Scientist: The binder covers a stretch of strands, a helix and the loop beside them on a bacterial DUF4286 family protein.

The target is: MKTPEQSNPIFVYEVNLTIEIPIFNQHKTWLIEHFHDMVTKNNFMELKLFFVKNTDPTNDEYLRYQKIVAQYYISDYKILQDYLEKQSKKMRSQVIEKLGYHYSVSRRVFELAETFKSTSKSSL

The starting binder is: ISDEYLEKYRKKHFPGLTLEKLAKLDDVEIVLEVEDGKQRVNGPDQFPVAFVRDFTEFLHRKAKESRKERGLDQ

Predicted structure:
């Protein structure tokens, strides 16, 4: 049947958004609440939300666009499958209704393969 | 970006988005189709935002024209 230790590999559903800055500024609060609703409504474990840092000062895209990464951590692949089949279009439609055509998006799924942490600190 | 280029792009990369199908989709559904097709065409890469706007606006115009021609005005 299931085993407790091996029934829950971690998956990450990653959504990458590029949004015109005026549109992002206008809707930022709503968009962050939407990201929170994704977690609470779909039984995801957590959200890690990143604003992409521009490390190339010659790249002027960052003057026009806010780039965002939303990573949803999910404890069971079936939870993600159910979301994609049953809720995805509804949740995506809410973003489209709010932001119109002023953004671009890409999506991918990861399975967590390893977490490795430094143990070089001897005094702690 | 010209309508001629956008129509060639639709035929090449979104052949299922025929004028007949566009007449049956609402504005939000058209954007969903562009997003799904982008994932199919480019995988993890995004379309440029300006292209998303131009192509989506083009598809909305074609949908409106097609609905009129078919008597489906909404």

Colleague: The binder's third helix lies against the target's helix, a loop follows the strands, and the fourth helix reaches target Y101. Every structure, gain, loss and tie here is a computational estimate, not a measurement.

Scientist: Does V28→K make this binder stickier?

Colleague: No, it is predicted to be far less sticky. V28, in the third helix, nestles against target S93 and I96, while the lysine variant has no reliable placement. A long, charged side chain probably suits that partly greasy spot poorly.

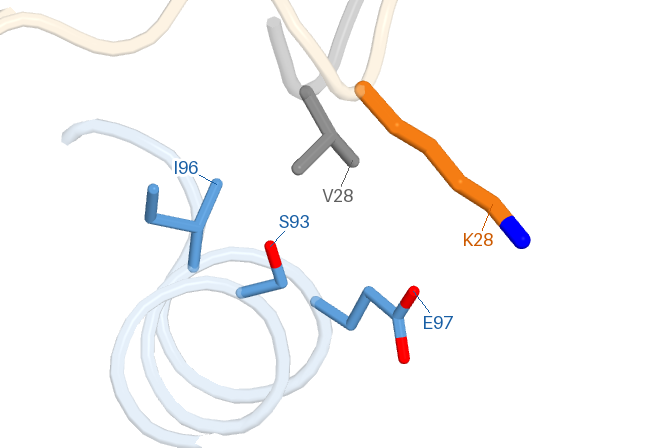
V28→K laid onto the earlier pose near target S93, I96 and E97, with the old side chain gray, the new one orange and target residues blue. These views use one predicted model apiece and draw its polar contacts as dashes; some don't hold up in repeat predictions, and the text doesn't count them.

Scientist: Is it correct that P44→N + D45→E + D54→E outperforms the working design?

Colleague: Correct, as predicted, and it becomes the working design. In the binder's loop, P44's backbone hydrogen bond to target S106 gives way to N44 grazing S106 and R107. Position 45 still only brushes S106, and 54, in the fourth helix, makes no lasting contact. Binder Q39 also loses its hydrogen bond to target R107's backbone. These contacts don't explain the gain, and no single substitution can take credit.

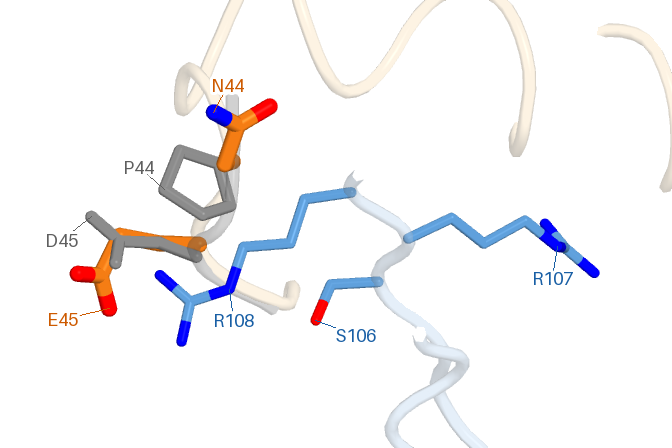
P44→N and D45→E near target S106, R107 and R108.

Scientist: Would you keep V28→K on this new background, or drop it?

Colleague: Drop it; predicted binding suffers badly. Valine's fit against target S93 and I96 is again replaced by an uncertain pose, despite the altered loop.

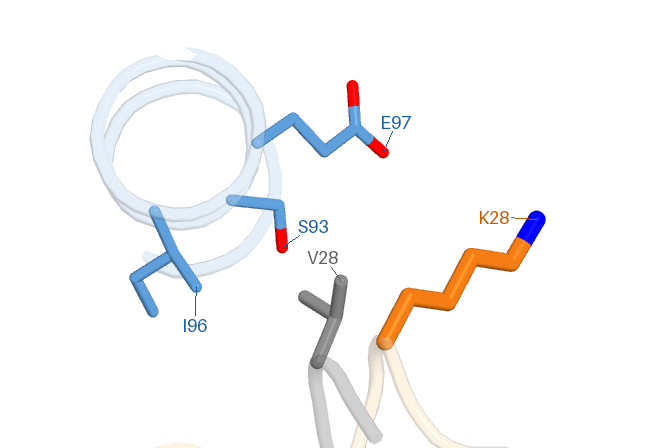
V28→K laid onto the earlier pose near target S93, I96 and E97.

Scientist: With E35→R, is binding tightened or loosened?

Colleague: Greatly loosened, by the look of the prediction. E35, in the third helix, forms salt bridges with target R92 and R107, hydrogen-bonds to Y103 and rests against V105. With arginine, no dependable pose emerges, plausibly because a bulky positive group meets the target's own arginines.

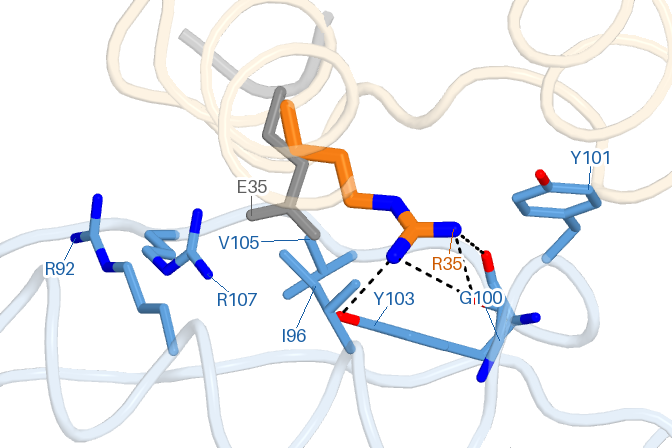
E35→R among target R92, Y103, V105 and R107.

Scientist: What is K38→R + F47→R + A50→M likely to do?

Colleague: Likely diminish binding, by the predictions. At binder position 38, in the third helix, a hydrogen bond to target V105's backbone and contact with S106 are traded for a hydrogen bond to S104. Loop position 47 keeps its backbone bond to S104, and 50, in the fourth helix, still just skims target Y65. Binder Q39 and N44 gain contacts with target R107 and R108, yet the set fares worse, with no clear culprit.

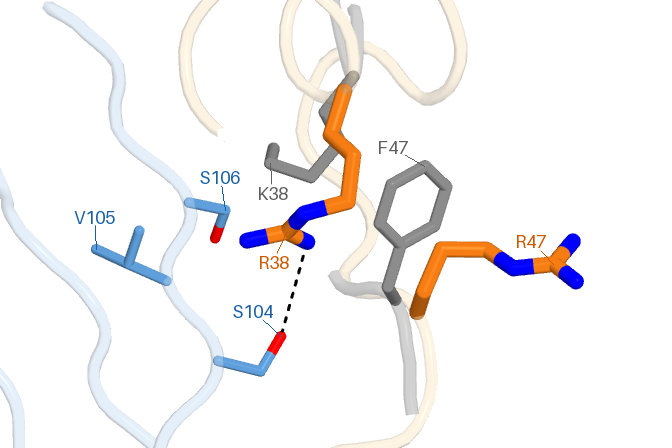
K38→R and F47→R beside target S104, V105 and S106.

Scientist: Does V28→G make it stickier?

Colleague: No, far less sticky in the model, with no trustworthy pose. Glycine removes the side chain that meets target S93 and I96 and can destabilize a helix, so avoiding charge here seems insufficient.

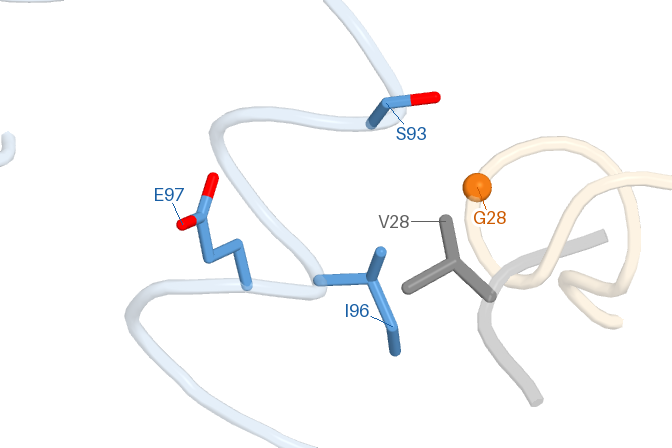
V28→G near target S93, I96 and E97.

Scientist: Is it correct that V31→L + L32→A + D36→E outperforms the working design?

Colleague: Incorrect; it is predicted to underperform by a wide margin. In the third helix, V31 and L32 lean on target I96, L32 also meets R92, and D36 forms a salt bridge with R92. The variant has no convincing placement. Resizing these side chains may spoil a close fit, but their effects can't be separated.

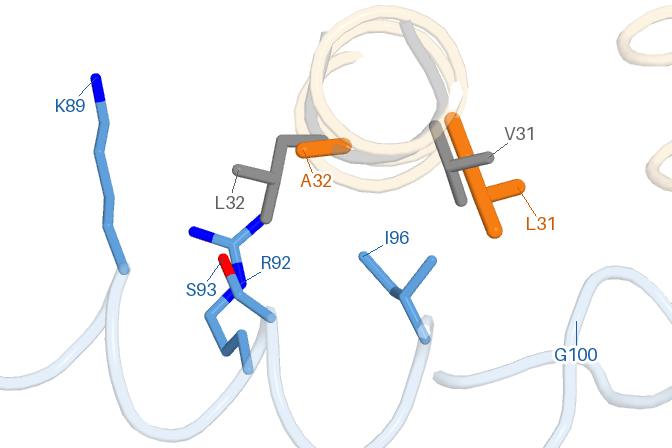
L32→A and V31→L laid onto the earlier pose near target R92, S93 and I96.

Scientist: Would you keep R53→I?

Colleague: Drop it; computed binding suffers. R53, in the fourth helix, forms a salt bridge with target E20 and lies against Y101. Isoleucine touches E20, Y101 and H102, and binder V49 and V52 gain contact with target S104, but that apparently cannot replace the charge pairing.

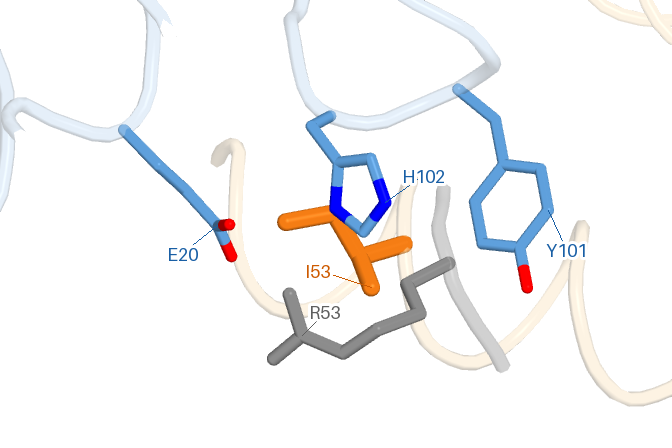
R53→I beside target E20, Y101 and H102.

Scientist: Does V28→P tighten or loosen binding?

Colleague: It loosens it in the prediction, though less than lysine or glycine. Proline only grazes target I96 and loses S93, while binder V49 picks up target S104. Its nonpolar ring may be a partial stand-in for valine.

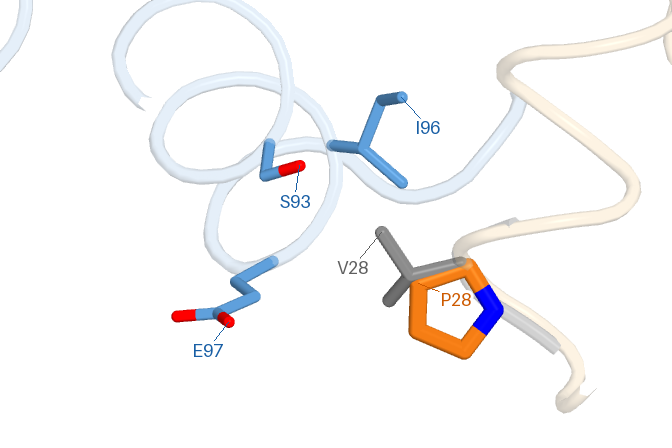
V28→P near target S93, I96 and E97.

Scientist: What is E57→M likely to do?

Colleague: Likely nothing; predicted binding is about the same, so the working design stays. E57, in the fourth helix, touches target Y101 and hydrogen-bonds to it. Methionine keeps only the touch, suggesting that the bond is dispensable.

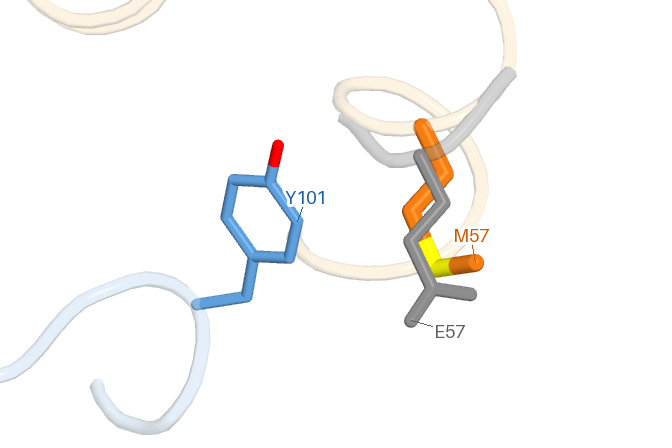
E57→M beside target Y101.

Scientist: Does E35→A make the binder stickier?

Colleague: No, it is modelled as much less sticky, and its placement becomes uncertain. Alanine cannot reproduce glutamate's links to target R92, R107 and Y103. It brings no positive charge, so repulsion alone can't account for both losses at this position.

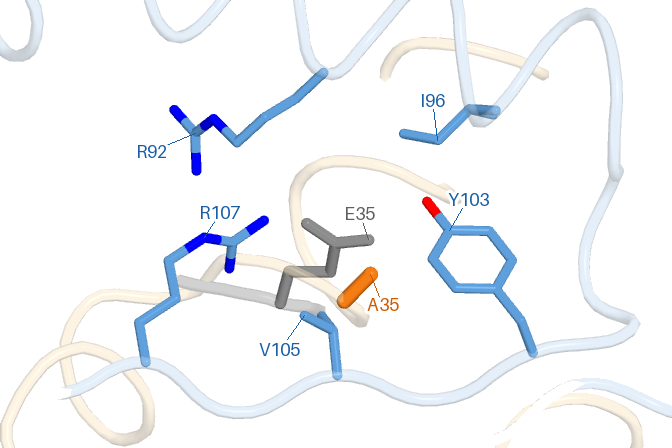
E35→A among target R92, Y103, V105 and R107.

Scientist: Is it correct that E57→K outperforms the working design?

Colleague: Correct, in the predictions, and it is carried forward. Like methionine, lysine lies against target Y101 without the hydrogen bond. A positive charge may suit the aromatic ring or nearby target E20, but the contacts don't show why lysine does better.

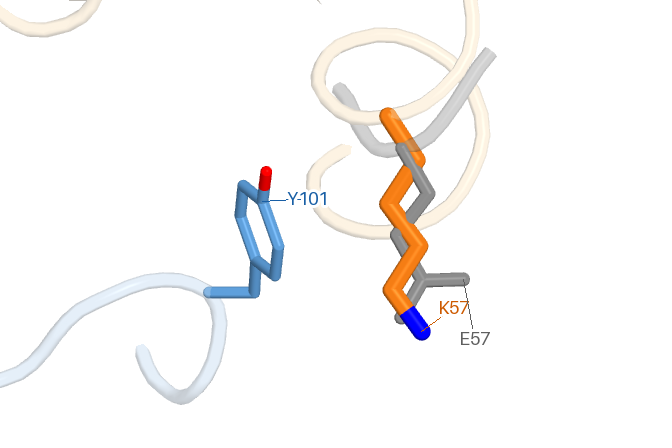
E57→K beside target Y101.

Scientist: With K57 in place, would you keep V28→K?

Colleague: Drop it; predicted binding falls sharply. Valine now touches target E97 as well as S93 and I96, yet even with that potential acidic partner nearby, lysine yields no settled pose.

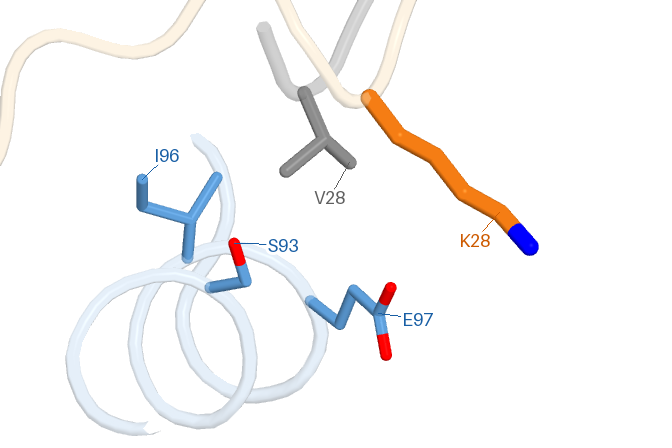
V28→K laid onto the earlier pose near target S93, I96 and E97.

Scientist: With K38→Q, is binding tightened or loosened?

Colleague: Tightened, by the look of the model, and this step gives the new working design. K38 by now only brushes target V105, whereas glutamine hydrogen-bonds to its backbone. A neutral amide may sit more easily along this arginine-bearing strand. Binder H60 loses a hydrogen bond to target Y101 without cancelling the gain.

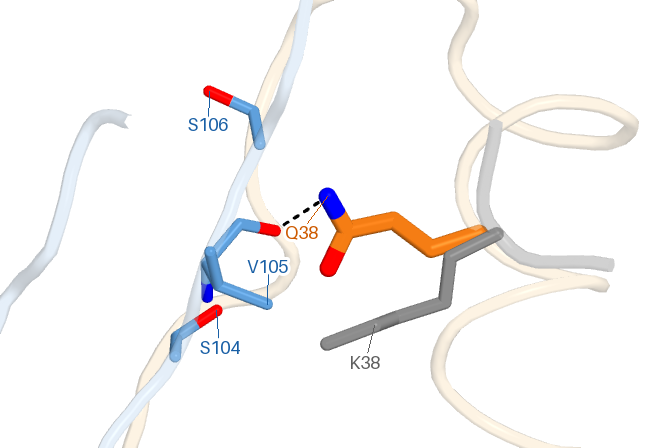
K38→Q beside target S104, V105 and S106.

Scientist: What is Q38→F + N44→P + K57→E likely to do?

Colleague: Likely diminish predicted binding. Phenylalanine loses the bond to target V105 and finds no lasting partner. Proline keeps N44's present contacts, a backbone bond to target S106 and a touch on R108, and glutamate still meets Y101. Binder Q39 and Q46 gain contacts with target R107 and N16. Undoing the earlier gains at 38 and 57 could explain the drop, though this step isolates neither.

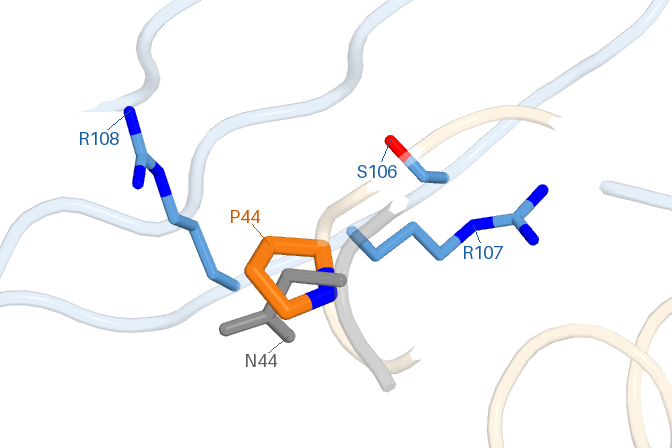
N44→P near target S106, R107 and R108.

Scientist: Does E35→Q make it stickier?

Colleague: Yes, it is predicted to be stickier, and it is kept. The salt bridges go, but glutamine hydrogen-bonds to target R92 and Y103 and still rests against V105. Elsewhere, binder L32's backbone bond to R92 and Q38's bond to V105 disappear. Taken with alanine and arginine, this suggests that size and hydrogen bonding matter more here than negative charge, although the contacts don't explain why glutamine beats glutamate.

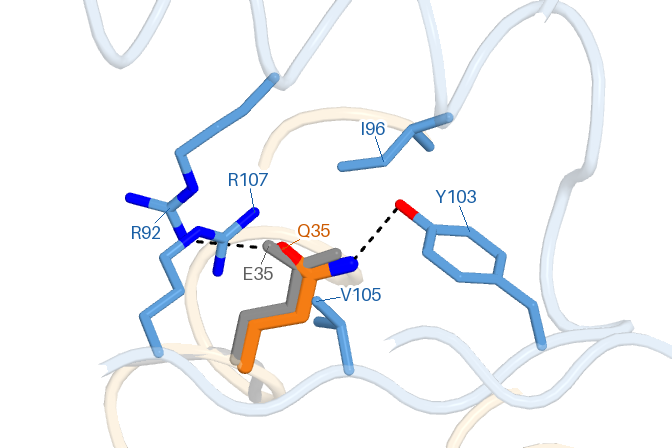
E35→Q among target R92, Y103, V105 and R107.

Scientist: Which design comes out best overall?

Colleague: That last one, predicted to bind far better than the start. It carries E35→Q + K38→Q + P44→N + D45→E + D54→E + E57→K.

Its sequence is: ISDEYLEKYRKKHFPGLTLEKLAKLDDVEIVLEVQDGQQRVNGNEQFPVAFVREFTKFLHRKAKESRKERGLDQ

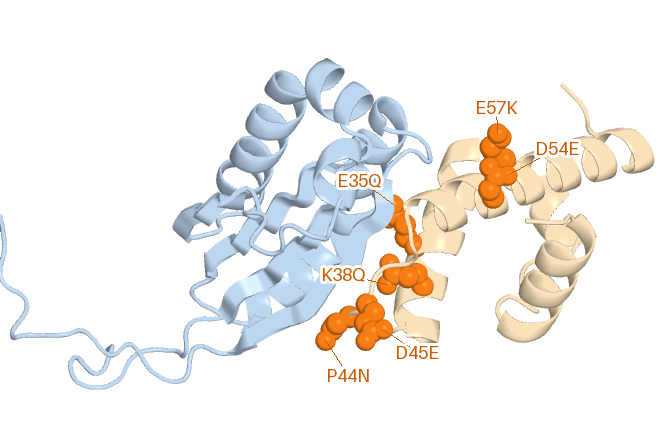
The whole final complex, with the target pale blue, the binder pale orange and side chains that differ from the start as orange spheres.

Scientist: So what does this target want from a binder?

Colleague: The predictions favor nonpolar side chains around target I96: valine at binder position 28, with V31 and L32 alongside and D36 pairing with target R92, though those three are tested only together. They favor glutamine at 35, hydrogen-bonding to target R92 and Y103, and glutamine over lysine at 38.

Along the target's strands, the final model has binder Q39, N44, Q46 and F47 making hydrogen bonds that mostly involve backbone, with V49 nestled nearby. In the fourth helix, the predictions favor arginine at 53 for target E20 and lysine at 57 against target Y101, which binder V52 and T56 also touch.

They argue against lysine, glycine or proline at 28, arginine or alanine at 35, and trading the salt bridge at 53 for isoleucine's nonpolar contact.